# Shaping an antibody Fv against a CHAD domain-containing protein

The target, a CHAD domain-containing protein from Ignavibacteria: MANKKFKIPGLNVNSKYKSAAPFVLREKVRQIYKEIDKFFIDDSTENLHSLRIAFRRFRYVMEVFKECIEPSLFKEIYNQTKKLQDLIGEGRDLDVMEIKIGLLENKLKKKIPDYIYQNISEEKIKIRRFIKTELINFIIDKNINRTFLNK

The starting antibody Fv: VH: QVQLVQSGAEVKKPGASVKVSCKASGYTFTDHYINWVRQATGQGLEWMGWMLPEDGQTGYAQKFQGRVTMTRNTSISTAYMELSSLRSEDTAVYYCARMFLLLEELLGEVEDVWGQGTTVTVSS VL: QSVLTQPPSVSAAPGQKVTISCSGSSSNIGLFHVYWYQQLPGTAPKLLIYSNSNRLSGIPDRFSGSKSGTSATLGITGLQTGDEADYYCGTFDISVKTRWVFGGGTKLTVL

Co-folded model of the target and the binder:
């Protein structure tokens, strides 16, 4: 959400605001689980990016409906999802670095040493495995499920 | 009623290709991955790959990489599996199965959905 | 050969109990939920157990599942002749890229 002003026009009606919160929040949680499914199945750069977007959008919606969420629960869930978004961002940074190195190689007409590409590839595998492990831990922590999915 | 209905049996010569269809009904076709699983006579289940109808993303088992193509037509809710360069050991029953979502699993709302199977016989 | 190891066969008399093991590794059973399938002769497989121990709707409670470490177990009590089938464990594996894997299958004979 860096560099974007966030405002929802017309959402100041207290009763509509409160009644909309569970539906919007639930939808964003469902999108997170959909993107987790996709990432477990295919940990491509595209799916990693989409997963990060889903976490970012959920946190944004939490901010919008903050007054509808119990404060200690808000803090816990917001921090959990921020931690995951930041970890996913580290994986994204590696993907971007690989692209930038390829562009530099092309611009300079000079081959980058193979060990650099191998090191990046190894780190991409490591971070994706760590992200998957943390996503599993997130899934088995039932705070989000109990809070937003109404079961 | 959630249902997957597959195309009929096929007899093929070695070197040919086969394309099996799997028509979905009773659910939002684009929301669920479709697995393809085969089983030769007297053998175990062998996972071949999965495909997401939403965007056509696929993941193939290493054994079939280069020979299998999984596609879909979302307008008729149908998934396809094509296997090329057929050999006698490709003789098997081929199943499509709907993968359930993580959210369905977490909420205890899992449904088990398999196609009826398509027998493919490869013989000279 | 599958990365999930099951005994090739088990047998027991009607009314008895049997267990079917599924042995894997930290890249599959150690990380992901385990699923159990029954395949009656001439039919498609049917899911019995999902998420290690949850019975699918309509599955009798004499079917049970458990997971410990990198191993999983399907338990069947009160065996009936209709339970004679092939049984498969399945789960995700991330040793290379994420993929699905089935165990080799276990033939249950009810004598």

The site is mostly helical and draws on two stretches of the target, R30 to E46 and R129 to L149, where charged and hydrophobic side chains mingle. HC and LC mark the binder's heavy and light chains, each numbered sequentially rather than by an antibody scheme. Every structure, gain and loss described here is computed, not measured. Each step modifies the current lead, the best design so far.

## The heavy-chain loops

Problem: Step 1 makes HC Q57K/L106V, in CDR-H2 and CDR-H3. The starting design cannot be placed reliably on the target, so the old contacts are unknown. What do these replacements do?

Solution: Predicted affinity rises sharply, and this variant becomes the current lead. HC K57 forms a salt bridge with target E46, while HC V106 rests against target Y33 and N145. Charge pairing and a more compact hydrophobic side chain may both help, but their shares cannot be separated.

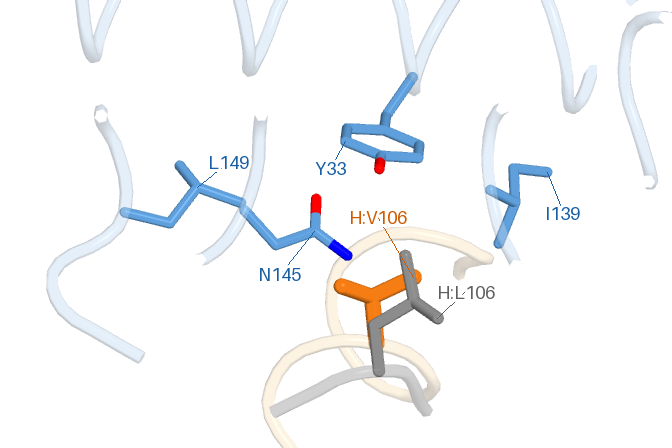
HC L106V beside target Y33, I139, N145 and L149, with the old side chain gray, the new one orange and target residues blue. Only one of the repeated predictions is pictured each time, with dashes for its possible hydrogen bonds; the text counts only contacts that most of the models share.

Problem: Step 2 tries HC L102K/V106A in CDR-H3. The leucine nestles among target Y33, I36 and I139, with a backbone hydrogen bond to D37; the valine meets target Y33 and N145. How does the pair fare?

Solution: The modelled interaction gets much weaker. HC K102 keeps the hydrogen bond and touches target D37, F40 and I139. HC A106 touches target Y33 and makes a backbone hydrogen bond to N145. The binder shifts, and HC L103 loses target R30. A charge in a hydrophobic patch, a shortened side chain or both could be responsible.

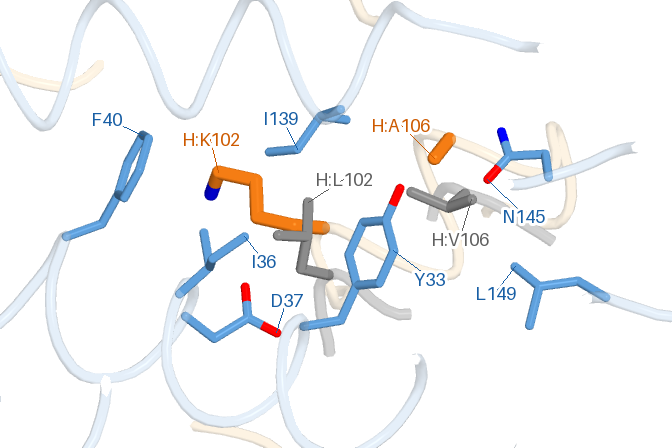
HC L102K/V106A with target Y33, I36, D37, F40, I139 and N145.

Problem: What happens in step 3, when HC V106Y puts an aromatic ring where valine contacts target Y33 and N145?

Solution: The calculation strongly disfavors it, and no dependable binding arrangement emerges. Tyrosine may be too bulky for the space valine occupies.

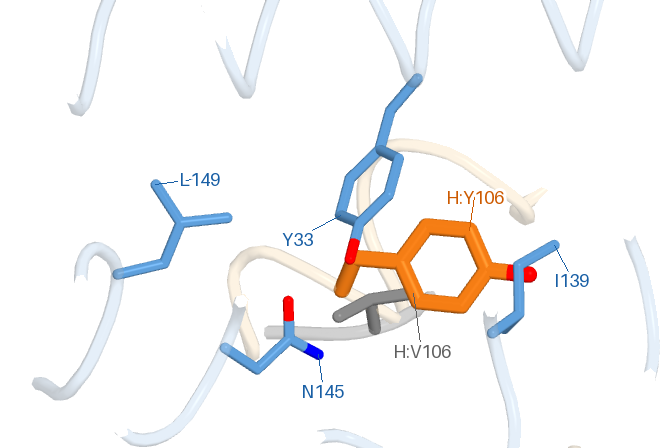
HC V106Y with target Y33, I139, N145 and L149.

Problem: Step 4 pairs HC V106Y with LC H33M in CDR-L1. The valine lies against target Y33 and N145, and the histidine grazes target I140. What is the combined effect?

Solution: Predicted affinity falls. HC Y106 contacts target R26, V29, R30, Y33 and L149 and hydrogen-bonds to the R26 backbone, while LC M33 meets target I139 and I140. HC Y33, L101 and L103 gain target K38, D37 and K34 respectively, but HC M99, L103 and L107 lose target I41, Y33 and L149. The ring seems to find room at the expense of existing packing.

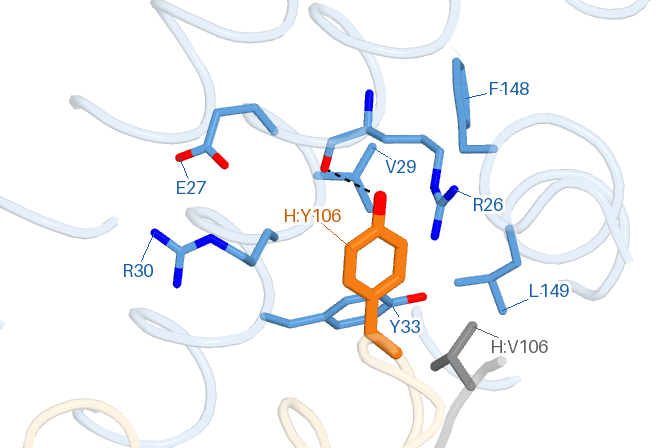
HC V106Y near target R26, V29, R30, Y33 and L149, with the old binder laid onto the new pose.

Problem: HC L107, in CDR-H3, leans on target L149 and K151. How does HC L107Y perform in step 5?

Solution: Predicted affinity falls steeply, and the binder's placement becomes uncertain. A rigid ring may fit this spot less well than leucine.

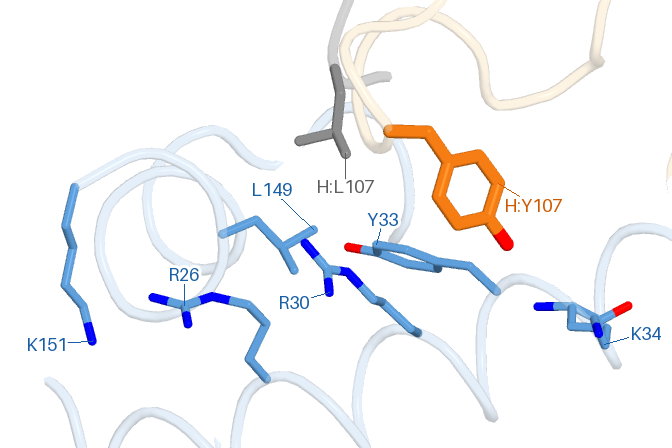
HC L107Y with target R26, R30, Y33, K34, L149 and K151.

Problem: Step 6 makes HC L107K at the same contact with target L149 and K151. What does a flexible, charged side chain do?

Solution: It is heavily disfavored by the calculation, with no reliable pose. Lysine could repel target K151, and together with step 5 this suggests a preference for leucine's shape and nonpolar character.

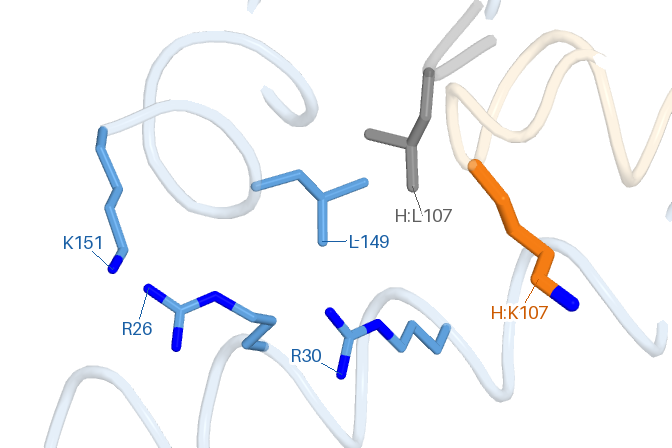
HC L107K with target R26, R30, L149 and K151.

## Around target I41 and along CDR-H3

Problem: Step 7 combines HC V106L with LC T98Q in CDR-L3. The valine contacts target Y33 and N145; the threonine touches target I41 and hydrogen-bonds to K132 and the F40 backbone. What follows from lengthening both?

Solution: The modelled interaction gets far weaker, and new contacts cannot be assigned. HC L106 also appears in the poorly placed starting design, hinting at a size mismatch, but losing the threonine's hydrogen bonds could contribute.

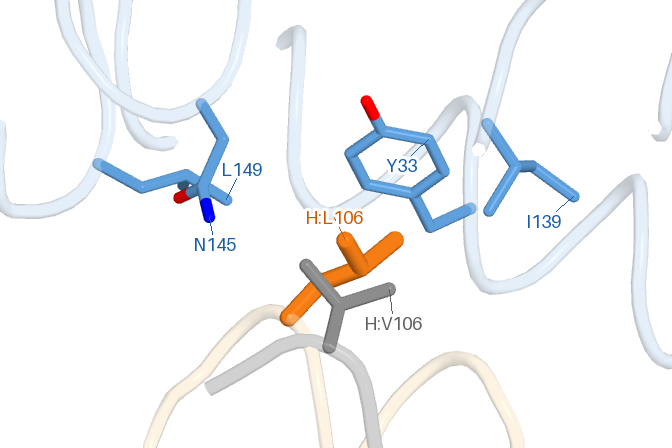
HC V106L with target Y33, I139, N145 and L149.

Problem: In CDR-H1, HC Y33 sits against target I41. What comes of enlarging its ring with HC Y33W in step 8?

Solution: There is a large fall in predicted affinity. Tryptophan still touches target I41, and HC L101 gains packing against target D37, but HC M99, L102 and L103 lose target I41, I36 and R30 respectively. HC E104 also approaches the like-charged target D37. The larger ring probably disturbs CDR-H3.

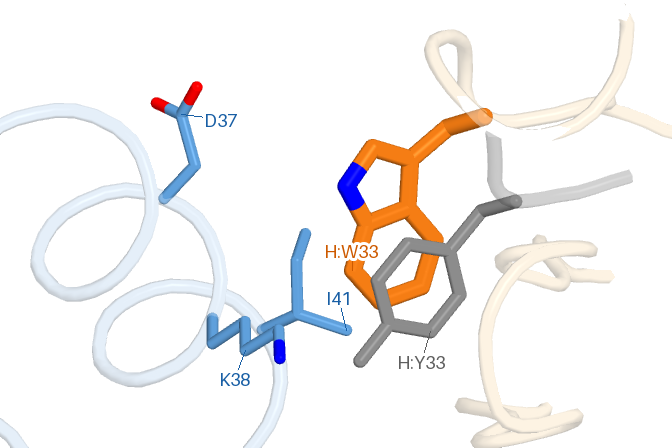
HC Y33W with target D37, K38 and I41.

Problem: Step 9 makes HC G108T at a CDR-H3 position with no lasting target contact. Does it matter?

Solution: The calculation strongly disfavors it, and the complex is no longer well defined. Glycine may permit a backbone bend that the loop needs.

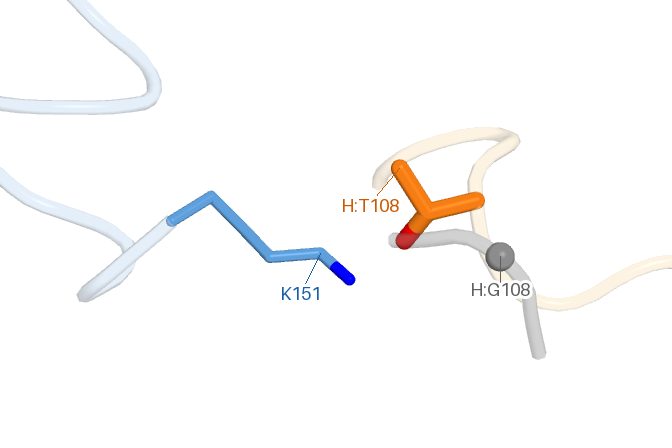
HC G108T near target K151, with the variant laid onto the earlier design's pose.

Problem: Step 10 tries HC L101S/G108E in CDR-H3, where the leucine only brushes target D37 and the glycine has no steady partner. How does the design respond?

Solution: Predicted affinity falls a long way. Serine still brushes target D37 and glutamate finds no regular partner, yet HC M99 and LC T98 both lose target I41. An altered loop shape is plausible, arising from either replacement.

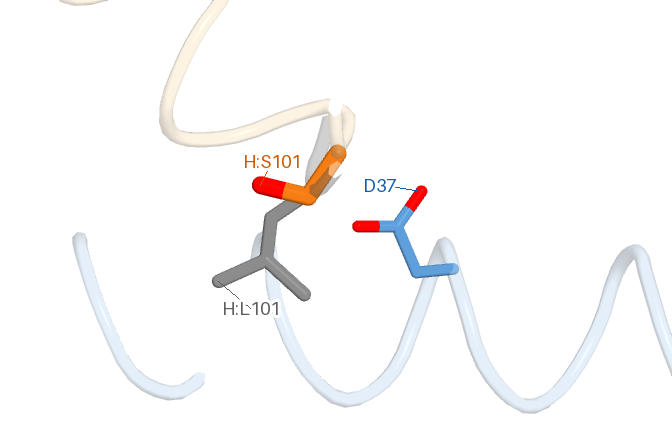
HC L101S with target D37.

Problem: Step 11 joins HC L101G to LC F32Y in CDR-L1. The leucine skims target D37, and the phenylalanine rests on target F40. What is the result?

Solution: The modelled interaction becomes much weaker. HC G101 stays marginal to target D37, while LC Y32 contacts target I136 instead of F40. HC Y33 gains packing and a hydrogen bond at target D37, and LC H33 meets target I140, but HC M99 and LC T98 again lose target I41. A looser loop or the redirected ring may outweigh the gains.

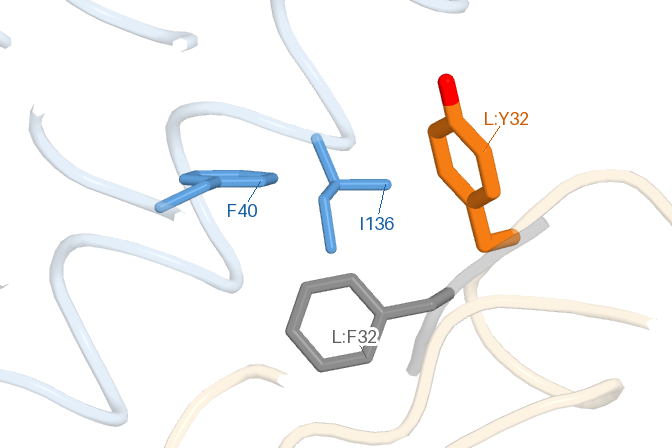
LC F32Y with target F40 and I136.

Problem: HC Y33 contacts target I41, and HC L101 hardly reaches target D37. How does step 12, HC Y33M/L101R, compare with the current lead?

Solution: It is strongly disfavored by the calculation. Methionine keeps target I41, and arginine forms a salt bridge with target D37. HC L52, HC K57 and LC H33 gain target I41, D42 and I140 respectively. However, HC L102 loses its backbone hydrogen bond to target D37, HC M99 loses target I41, and LC I94 loses target R129. New salt bridges apparently cannot offset the missing ring or the rearrangement.

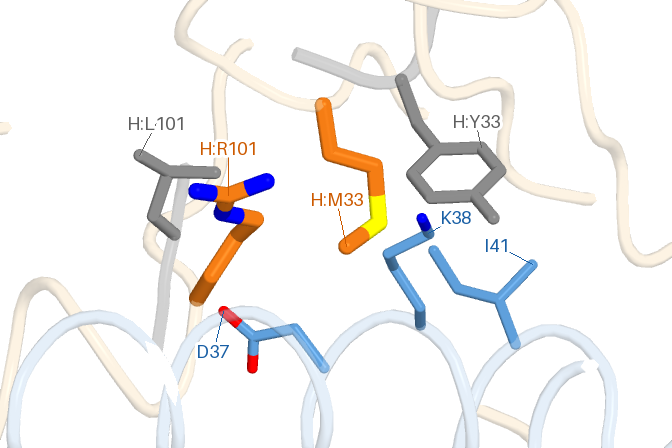
HC Y33M/L101R with target D37, K38 and I41.

Problem: Step 13 makes HC M99Q in CDR-H3, where methionine packs against target I41. What does a polar side chain of similar size do?

Solution: Predicted affinity rises, and the replacement joins the current lead. Glutamine only grazes target D37 and I41, and LC T98 loses its hydrogen bond to the target F40 backbone. These contacts do not explain the gain.

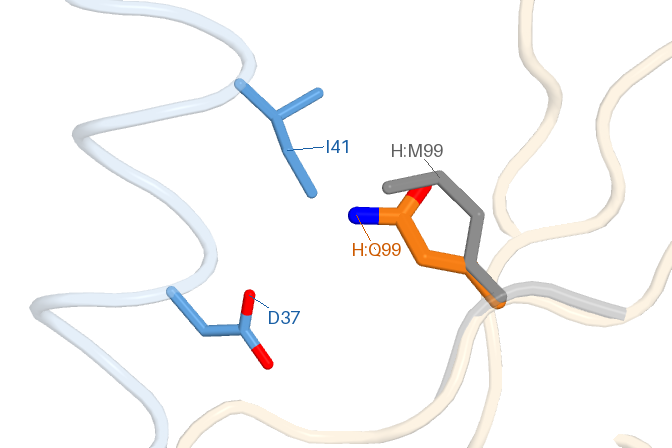
HC M99Q with target D37 and I41.

Problem: HC Y33 now touches target K38 as well as I41. What does a negative charge do here in step 14, HC Y33D?

Solution: The modelled interaction weakens greatly, leaving no trustworthy pose. Although target K38 is positive, aspartate is probably too short and polar to cover I41.

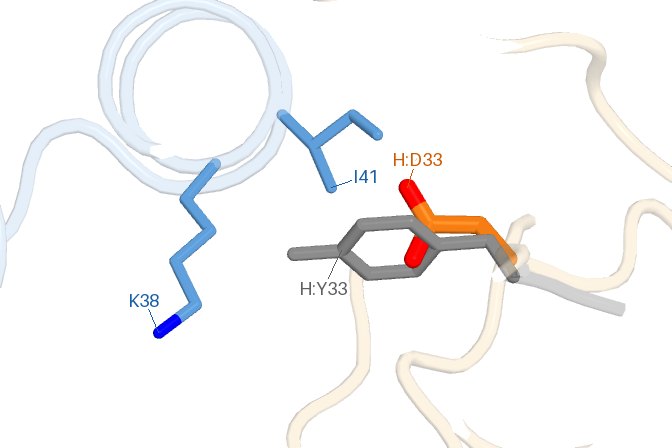
HC Y33D with target K38 and I41.

Problem: Step 15 pairs HC Y33V with LC T98I. Both old residues contact target I41, and the tyrosine also reaches target K38. How do aliphatic side chains fare?

Solution: Predicted affinity falls. HC V33 retains only target I41, while LC I98 touches target F40 and I41. HC K57 gains a salt bridge to target D42, LC F32 moves from target F40 to I136, and LC F92 loses target I41. Either the missing ring or the altered light-chain packing could account for it.

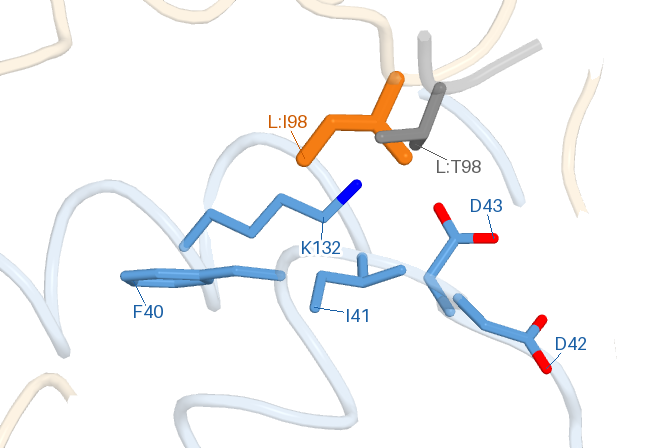
LC T98I with target F40, I41, D42, D43 and K132.

Problem: What does HC Y33I do alone in step 16, replacing the ring that spans target K38 and I41?

Solution: The calculation disfavors it. Isoleucine keeps target I41 but not K38. Given the other variants here, tyrosine's particular size and shape seem to matter beyond hydrophobic contact.

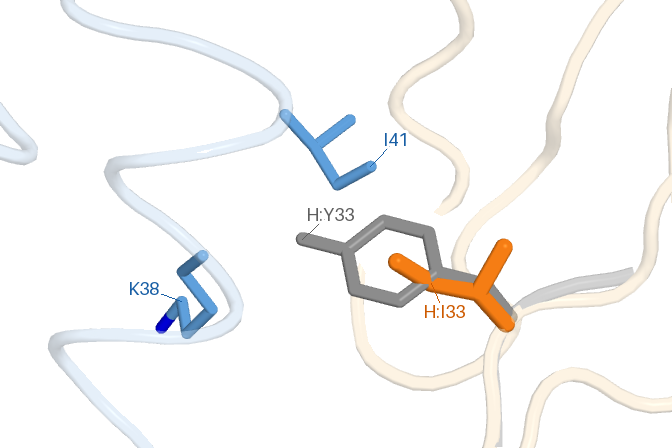
HC Y33I with target K38 and I41.

## CDR-L3 and the facing helices

Problem: Step 17 makes LC F92L/I94D in CDR-L3. The phenylalanine contacts target I41, and the isoleucine lies along target R129. Which way does the prediction move?

Solution: The modelled interaction gets stronger, and both replacements enter the current lead. LC L92 lightly touches target F40. LC D94 forms salt bridges with target R129 and K132, plus a backbone hydrogen bond to R129. Charge complementarity is a likely contributor, though neither replacement is tested alone.

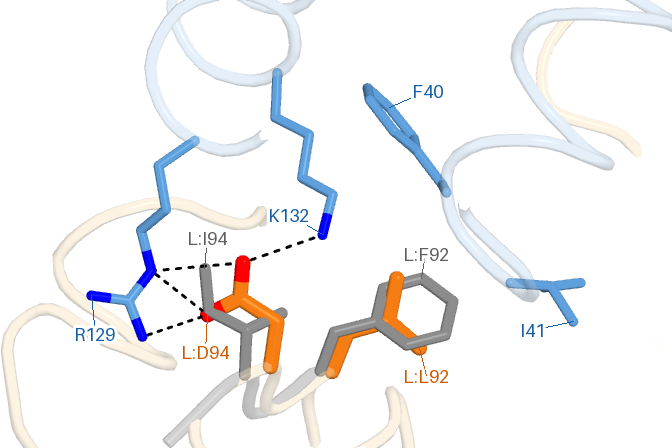
LC F92L/I94D with target F40, I41, R129 and K132.

## The whole interface

The best design carries HC Q57K/M99Q/L106V and LC F92L/I94D. Its predicted affinity is far above that of the start, and its interface is modelled with confidence.

Its sequence: VH: QVQLVQSGAEVKKPGASVKVSCKASGYTFTDHYINWVRQATGQGLEWMGWMLPEDGKTGYAQKFQGRVTMTRNTSISTAYMELSSLRSEDTAVYYCARQFLLLEEVLGEVEDVWGQGTTVTVSS VL: QSVLTQPPSVSAAPGQKVTISCSGSSSNIGLFHVYWYQQLPGTAPKLLIYSNSNRLSGIPDRFSGSKSGTSATLGITGLQTGDEADYYCGTLDDSVKTRWVFGGGTKLTVL

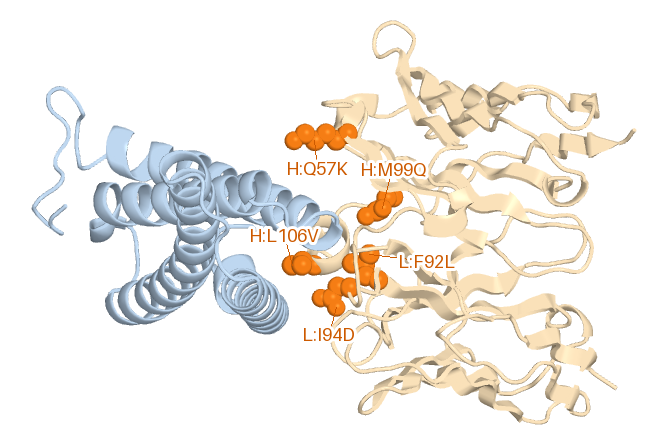
The whole final complex, with the target pale blue, the binder pale orange and side chains that differ from the start as orange spheres.

The predictions favor an aliphatic CDR-H3 face around target Y33. HC L102 also reaches target I36 and I139 and makes a backbone hydrogen bond to D37, while HC L103, the compact V106 and L107 meet target R30, N145 and L149 respectively. Target I41 is covered by the rings of HC Y33 and W50, together with LC T98. Nearby, LC F32 lies against target F40 and K132, and LC L31 against target R129, K132 and T133.

Around this packing, the favored design matches charges: HC K57 with target E46, HC E54 with target K34, and LC D94 with target R129 and K132. The calculation also prefers glutamine to methionine at HC 99, and favors designs that keep HC L101 and G108 despite their scant contact.

The predictions argue against side chains larger than valine at HC 106, lysine in place of the packing leucines, tyrosine at HC 107, and any of the tested substitutes for HC Y33. They favor preserving the fit around target Y33 and I41 over adding contacts that disturb it.